Engineer: The starting design is a nanobody against a DUF4435 domain-containing protein from Cyanophyceae.

Target: MAKTTHPKVLLVEGDRDIWIILRLIEGNGITWEKDEDRTFHIEYPGYPNKQGGGIDELLKPKFIASYLIARKCTVLGLVVDADVDASRRWQKVKDACRRSIPDIPDELPEAGLIHDTQNSVRDPVRFGVWIMPDNKTRGMIETFLADLIRDERKLLWQYAQEVAASAKTRGAPFTEAHTDKANIYSWLAWQDPPGLELHQAVMKQVFDSQHPKVQAFMTWFRNLYDL

Starting binder: QVQLVESGGRLVQTGGSLRLSCAASGDTFSDYNMGWFRQAPGKEREFVAAIEALYGNTYYADSVAGRFTISRDNAKNTVALQMNSLKPEDTAIYYCAALRIGLDSDGAYYWGQGTQVTVSS

Backbone model:
């Protein structure tokens, strides 16, 4: 059976990113009713199979080119984590895209990149980039979500930070780069049911879907996909 | 937090047809890829069919392609397997699974209890 594809695509690092983003978008009024109503697809390297390669595969020039040339995407967005350094991540994105998008801008705007390609040998493509959490600071999608925790849940969130820090002093092996994950998964262990998945927490409005940081992401997303 | 209950397994003769159903309960059925797996006595569980949550694409093991059809109904929280042209080698316990990562058994988060399908010669 032929795989259903779409000319407007958002590329993410993995499966969890798909569902977190879908739940955020739904909380801001963007939903899918039927396949023929879809306005974009979200995919990760290897979709729908078990993810392999993650960010390393996503940032291969051949991978990006396959969406622009073979899939003939008209809109292509990337959402990736900054990890330890947002500027370094942006440089890697530029390197991965240079052959396919030779006119890619030198700087990543704080509002996220939206770039209509010029000087392409084929039809123009709208290309977008968002580096989690905010296009400038280190972190990941978990960092973005942690800033959205509602006031009525902040006491438990603060306790999760304390517990994770205490566990670190007792020899917990997670690295400093994974602190936000340790915090949020500790906090998720105390939800009902225990071990609630992160995207389910978004769906249940544990996070403030109207927070200014979400609205900044939603503005970029809507402008990229004409939504 | 998905609970899965299969039904429809029974004895059927070679060449016959059978429809299995899987009823899901829980908050987020529509988030999962859904699959059917089967296990014959003395053999390892094997993939039969799957259907994507997001885009509805279907996938089949080579041994059942063209004979079996998977479908889902998110409004009713059900997934079904229509099995046609049944053969004795289709005899197995059939399991419904909710799959989060990928389409194979390693990605299964929840399993049903299974329903027995027996195909007589």
């Amino acid at each position: 059976m032929a795989k259903t594809t779409h000319p407007k695509v958002l590329l993410v690092e993995g499966d969890r990113d798909i569902w977190i983003i879908l739940r955020l978008i739904e909380g801001n009024g963007i939903t899918w009713e039927k396949d023929e109503d879809r306005t974009f697809h979200i995919e990760y390297p290897g979709y729908p199979n078990k993810q392999g390669g993650g960010i390393d595969e996503l940032l291969k020039p051949k991978f990006i080119a396959s969406y622009l040339i073979a899939r003939k995407c008209t809109v292509l967005g990337l959402v990736v984590d900054a990890d330890v350094d947002a500027s370094r991540r942006w440089q890697k994105v530029k390197d991965a895209c240079r052959r396919s998008i030779p006119d890619i801008p030198d700087e990543l705007p704080e509002a996220g990149l939206i770039h209509d390609t010029q000087n392409s040998v084929r039809d123009p493509v709208r290309f977008g980039v968002w580096i989690m959490p905010d296009n400038k600071t280190r972190g990941m999608i978990e960092t973005f979500l942690a800033d959205l925790i509602r006031d009525e849940r902040k006491l438990l969130w603060q306790y999760a930070q304390e517990v994770a820090a205490s566990a670190k002093t007792r020899g917990a092996p997670f690295t400093e780069a994974h602190t936000d994950k340790a915090n949020i998964y500790s906090w998720l262990a105390w939800q009902d049911p225990p071990g609630l998945e992160l995207h389910q927490a978004v769906m249940k409005q544990v996070f403030d879907s109207q927070h200014p940081k979400v609205q900044a992401f939603m503005t970029w997303f809507r402008n990229l996909y004409d939504l | 937090q998905v609970q899965l209950v299969e039904s429809g397994g029974r004895l059927v003769q070679t060449g016959g047809s059978l429809r299995l159903s899987c009823a899901a309960s829980g908050d987020t059925f529509s988030d999962y890829n859904m699959g059917w797996f089967r296990q014959a006595p003395g053999k390892e569980r094997e993939f039969v069919a799957a259907i994507e949550a997001l885009y509805g694409n279907t996938y089949y093991a080579d041994s059942v392609a063209g004979r079996f059809t998977i479908s889902r109904d998110n409004a009713k929280n059900t997934v079904a397997l229509q099995m046609n042209s049944l053969k004795p080698e289709d005899t197995a316990i059939y399991y419904c699974a909710a799959l989060r990562i990928g389409l194979d058994s390693d990605g299964a988060y929840y399993w049903g209890q299974g329903t027995q399908v027996t195909v007589s010669s």

How does it sit?

Analyst: With each chain numbered sequentially, the binder's CDR2 lies against target Trp19, Trp32, His41, Tyr47 and Pro48. CDR1 forms salt bridges with target Arg23 and Lys204, while CDR3 reaches target Pro48, Lys50 and Glu197. All structures and binding effects here are computed estimates, not measurements.

Engineer: Binder Asn57, in CDR2, touches target Lys3 and hydrogen-bonds to Thr4. Is the N57W mutant a stronger binder?

Analyst: Yes, it is predicted to be stronger and becomes the parent, the design that substitutions build on. Tryptophan keeps a hydrogen bond to target Thr4 and also reaches Ala2, His41, Tyr47 and Pro48, while the neighbouring binder backbone pairs with target Met1. Its broad ring probably adds packing while still offering a polar group.

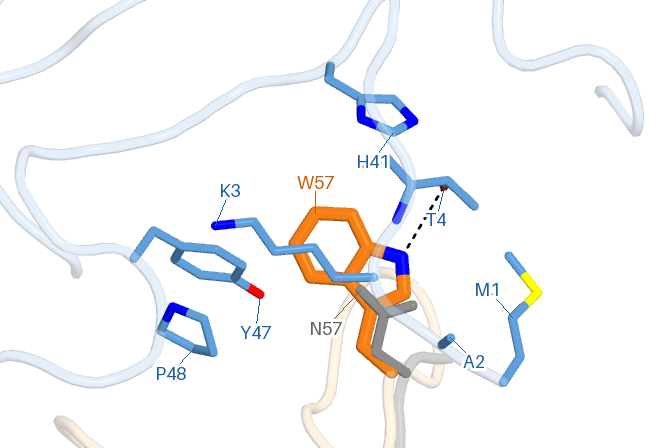
N57W is shown with the old side chain gray, the new one orange, and target residues including Thr4, His41 and Tyr47 blue. These views use one predicted model apiece and draw its polar contacts as dashes; the text goes by what most predictions agree on, which may be fewer bonds.

Engineer: In CDR2, Glu52 hydrogen-bonds to target Tyr47, and binder Tyr55 rests against target Trp32, His41 and Tyr47. Suppose E52S+Y55K were introduced. What would happen to binding?

Analyst: It would probably weaken greatly. No reliable pose emerges. Losing the hydrogen bond or the aromatic packing could be responsible, but this pair cannot separate them.

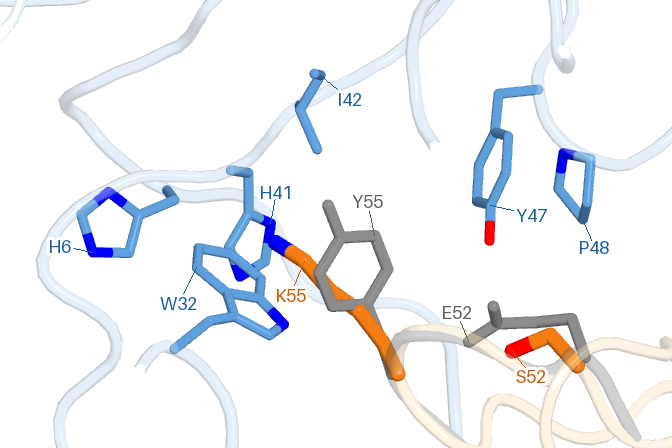
E52S+Y55K is overlaid on the parent's pose near target Trp32, His41 and Tyr47.

Engineer: Asp31 in CDR1 touches target Trp19 and pairs with Arg23. Will the target be bound less tightly after D31R?

Analyst: Yes, less tightly in the prediction. Arginine finds salt bridges to target Asp15 and Glu197 and a hydrogen bond to His199. However, the bridge to target Arg23 goes, and binder Arg100 loses its own to target Glu197. The new pairings apparently fail to repay those losses.

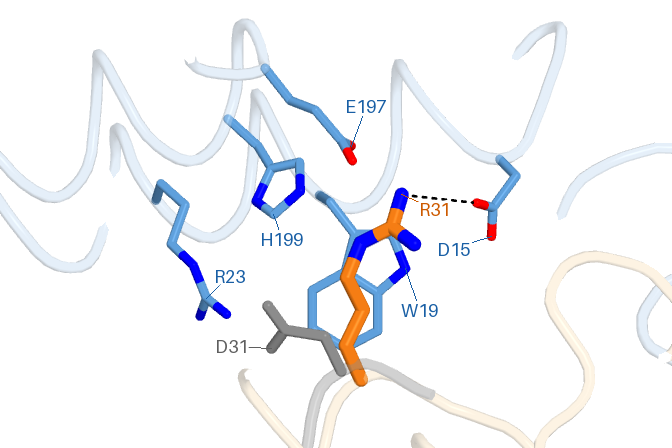
D31R is shown with target Asp15, Trp19, Arg23, Glu197 and His199.

Engineer: Binder Trp57 spans the target's N-terminus, His41, Tyr47 and Pro48. Does W57M leave affinity intact?

Analyst: No, predicted affinity drops sharply, and the binder cannot be placed with confidence. Both asparagine and tryptophan hydrogen-bond to target Thr4, so methionine may fail by offering neither a good bonding group nor a ring.

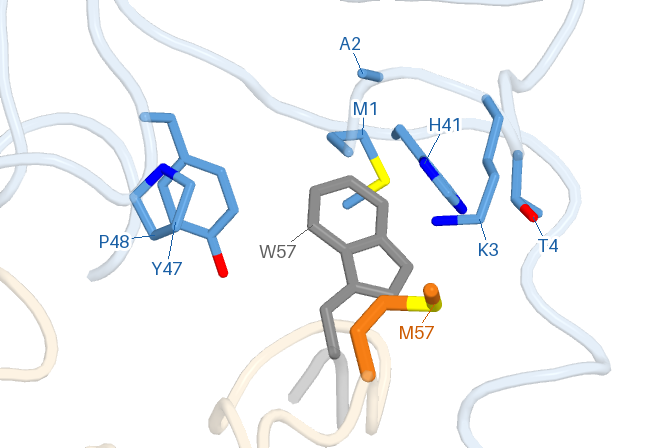
W57M is shown with target Lys3, Thr4, His41 and Tyr47.

Engineer: Ile101 in CDR3 leans on target Gln51. Does the binder bind better with I101G?

Analyst: Yes, better as modelled, and this is the new parent. Glycine makes a backbone-to-backbone hydrogen bond with target Gln51, and binder Arg100 gains a salt bridge to target Asp15, though some contact with the target's N-terminus goes. Extra flexibility may let the loop settle closer.

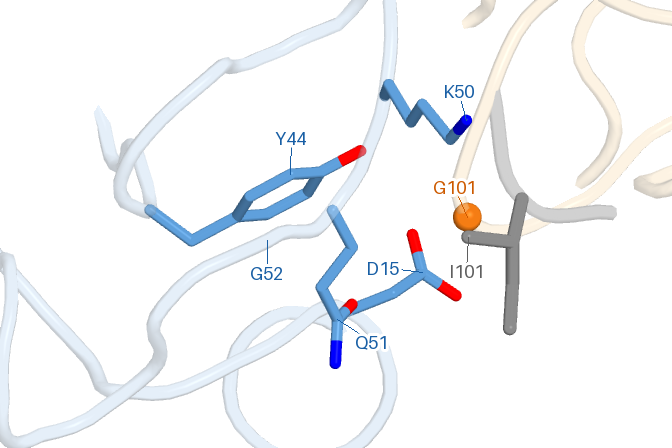
I101G is shown with target Asp15, Lys50 and Gln51.

Engineer: Leu54 in CDR2 nestles against target Trp19 and Leu22, its backbone bonding to Arg38. Is the L54K mutant a stronger binder?

Analyst: No, it is predicted to be far weaker, with no dependable pose. Burying a charge against that hydrophobic patch is probably costly.

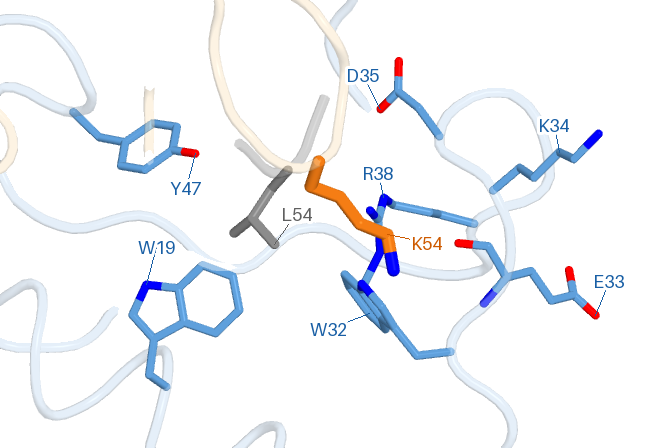
L54K is overlaid on the parent's pose near target Trp19, Trp32 and Arg38.

Engineer: Binder Tyr55 contacts target Arg38, His41 and Tyr47 and hydrogen-bonds to the Ile42 backbone. What would happen with Y55N?

Analyst: Binding would probably weaken severely, and the arrangement of the complex becomes uncertain. Asparagine is likely too short to fill the ring's space and reach that backbone.

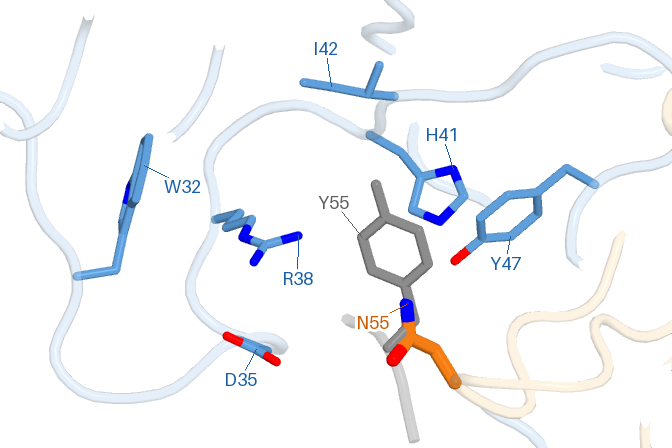
Y55N is shown with target Arg38, His41, Ile42 and Tyr47.

Engineer: Binder Gly101 holds target Gln51 through its backbone. Will the target be bound less tightly after G101F?

Analyst: No, about equally tightly by prediction, so the parent keeps glycine. Phenylalanine preserves the backbone bond and lies against target Asp15, Arg16 and Gln51. A large residue can evidently fit, so smallness alone does not explain glycine's advantage over isoleucine.

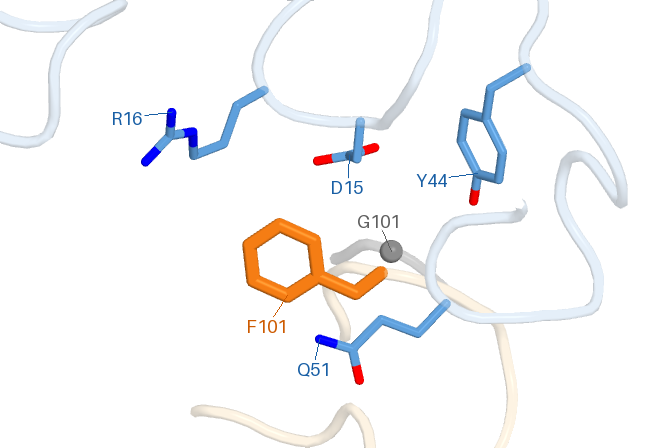
G101F is shown with target Asp15, Arg16, Tyr44 and Gln51.

Engineer: Leu103 in CDR3 covers target Pro48 and Asn49, sharing a backbone hydrogen bond with the latter. Does L103N leave affinity intact?

Analyst: No, computed affinity falls steeply, and no convincing pose remains. A polar amide is presumably a poor substitute for leucine against the nonpolar proline ring.

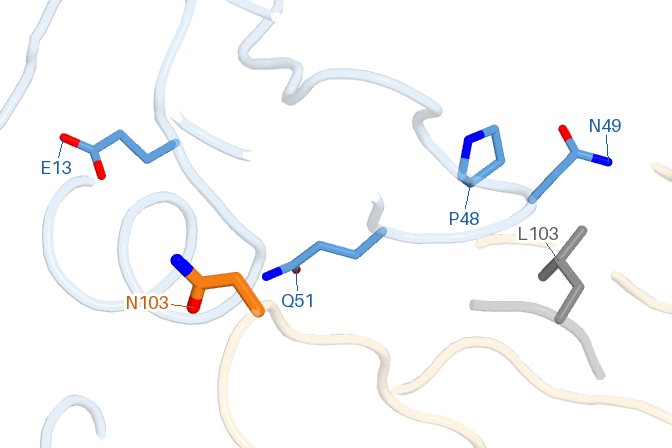
L103N is overlaid on the parent's pose near target Pro48, Asn49 and Gln51.

Engineer: Binder Gly101 and Leu103 both contact the target loop from Pro48 to Gln51. Is binding better with G101D+L103Y?

Analyst: No, it is expected to be much worse, with no trustworthy pose to inspect. Aspartate might repel target Asp15, or tyrosine might crowd the loop, but neither can be singled out.

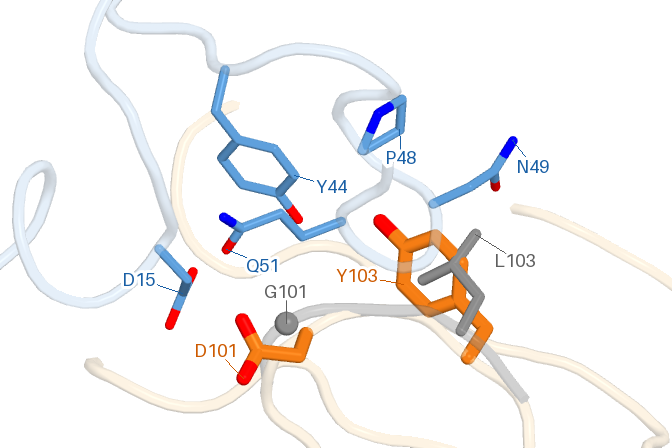
G101D+L103Y is shown with target Asp15, Pro48, Asn49 and Gln51.

Engineer: In CDR1, Thr28 touches target Met203, while binder Ser30 only grazes target Trp19. Is the T28L+S30R mutant a stronger binder?

Analyst: Yes, it is predicted to be stronger, and both substitutions enter the parent. Leucine contacts target Gln200 and Met203, while arginine stays marginal. CDR2 regains contacts with target Met1, Ala2 and Trp32, although CDR3 loses its backbone bonds to target Asn49 and Gln51. Leucine's larger nonpolar surface may help, but its contribution is not isolated.

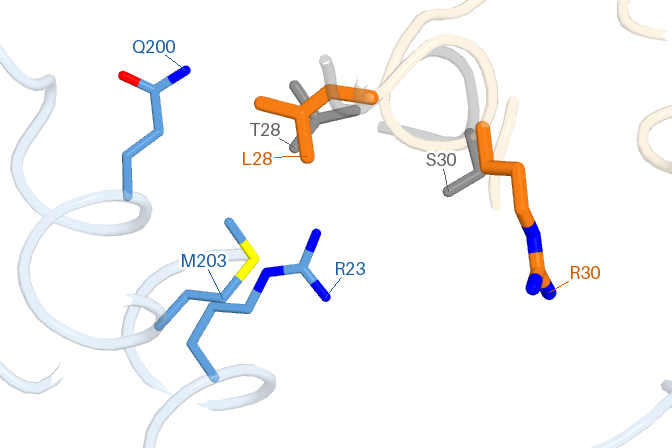
T28L+S30R is shown with target Arg23, Gln200 and Met203.

Engineer: Binder Gly101 now just skims the target around Asp15, Tyr44 and Gln51. Suppose G101L were introduced. What would happen?

Analyst: Binding would probably weaken a great deal. Leucine finds no consistent partner, and binder Trp57 loses its hydrogen bond to target Thr4. With phenylalanine tolerated in the previous parent, bulk is an insufficient explanation, and the local contacts leave the cause unclear.

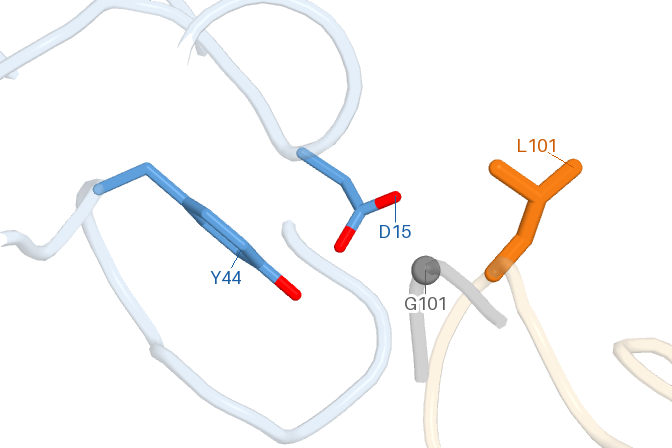
G101L is shown with target Asp15 and Tyr44.

Engineer: Binder Tyr55 sits among target Trp32, Arg38, His41 and Tyr47, still bonded to Ile42. Will the target be bound less tightly after Y55S?

Analyst: Yes, far less tightly in the prediction, which gives no settled pose. Serine keeps a hydroxyl, but probably needs the ring's reach and packing to make use of it.

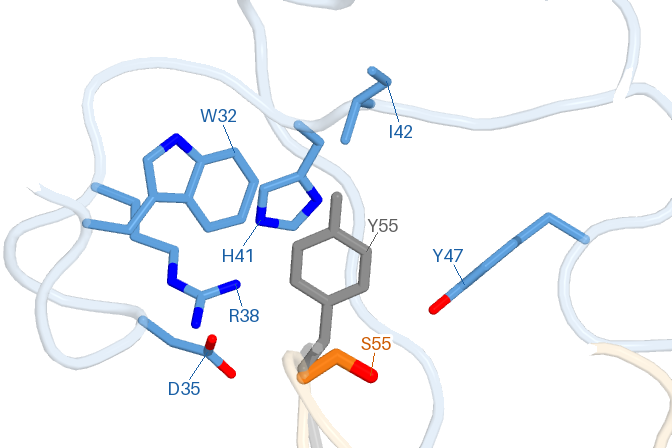
Y55S is overlaid on the parent's pose near target Trp32, His41, Ile42 and Tyr47.

Engineer: Tyr59 in CDR2 rests on target Pro48, and binder Gly101 makes only glancing contact. Does Y59R+G101E leave affinity intact?

Analyst: No, modelled affinity drops heavily. Glutamate touches target Lys50, but arginine has no stable contact, and binder Leu54 and Tyr55 lose some of theirs. Binder Arg30 also comes near the like charge of target Arg38. A disturbed CDR2 may be the cause, through either substitution.

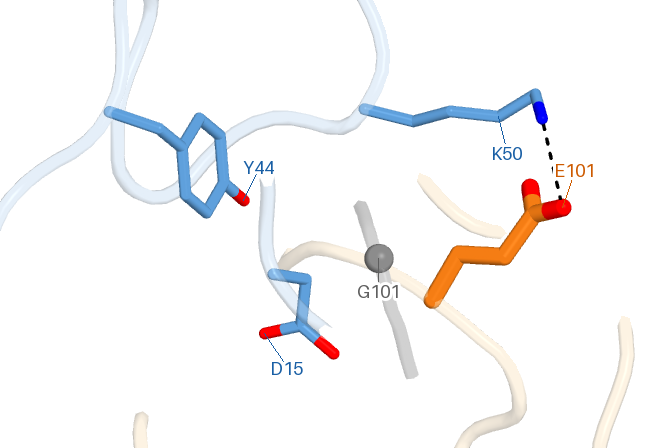
G101E is shown with target Asp15, Tyr44 and Lys50.

Engineer: Binder Tyr55 combines ring packing with its bond to target Ile42. Does the binder bind better with Y55K alone?

Analyst: No, it is predicted to be far worse. Lysine still touches target His41 and Tyr47 and adds a salt bridge to Glu43, but loses Trp32, Arg38 and the Ile42 bond. A charge pair seemingly cannot replace tyrosine's fit.

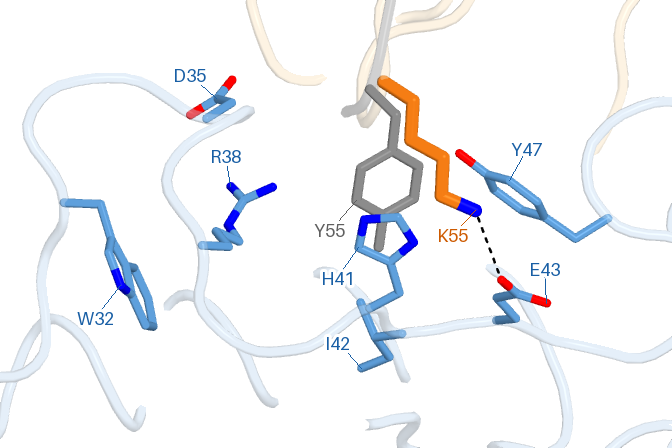
Y55K is shown with target His41, Ile42, Glu43 and Tyr47.

Engineer: Binder Tyr59 lies against target Pro48. Is the Y59L mutant a stronger binder?

Analyst: No, it is computed to be much weaker. Leucine leaves target Pro48 and merely brushes Met1, while other CDR2 contacts with target Met1, Trp32 and Tyr47 are lost. The tyrosine ring against proline may help seat the whole loop.

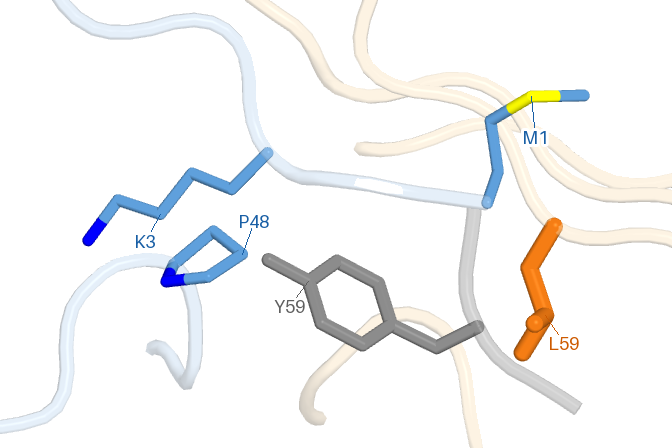
Y59L is shown with target Met1, Lys3 and Pro48.

Engineer: Which design comes out best overall?

Analyst: The one carrying T28L+S30R+N57W+I101G. It is predicted to bind far better than the start, with moderate confidence in its interface.

Final binder: QVQLVESGGRLVQTGGSLRLSCAASGDLFRDYNMGWFRQAPGKEREFVAAIEALYGWTYYADSVAGRFTISRDNAKNTVALQMNSLKPEDTAIYYCAALRGGLDSDGAYYWGQGTQVTVSS

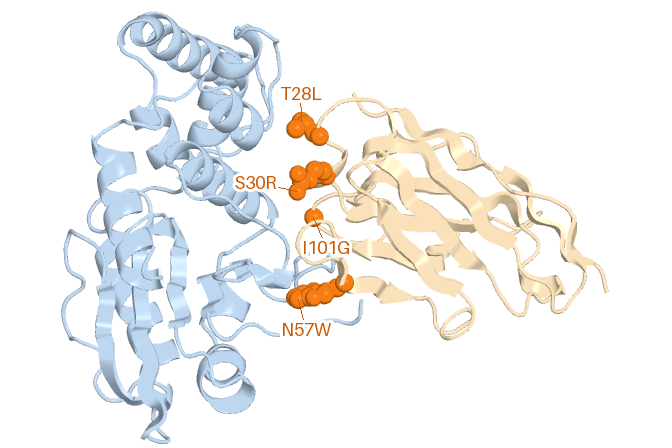
The whole final complex is shown with the target pale blue, the binder pale orange, and side chains differing from the start as orange spheres.

Engineer: What does this target want from a binder?

Analyst: The predictions favor an interface carried by an aromatic, hydrophobic CDR2. Binder Leu54 covers target Trp19 and Leu22, and binder Tyr59 covers target Pro48. Binder Tyr55 and Trp57 combine ring packing with hydrogen bonds to target Ile42 and Thr4, respectively.

Around that core, they favor binder Asp31 opposite target Arg23, nonpolar binder Leu103 on target Pro48, and binder Leu28 with Arg30, supported only as a pair. Binder position 101 does best with glycine or phenylalanine, and worse with isoleucine or leucine.

They argue against lysine at binder position 54, reversing the charge at 31, asparagine at 103, and giving up the rings at 55, 57 or 59, even in exchange for a new salt bridge.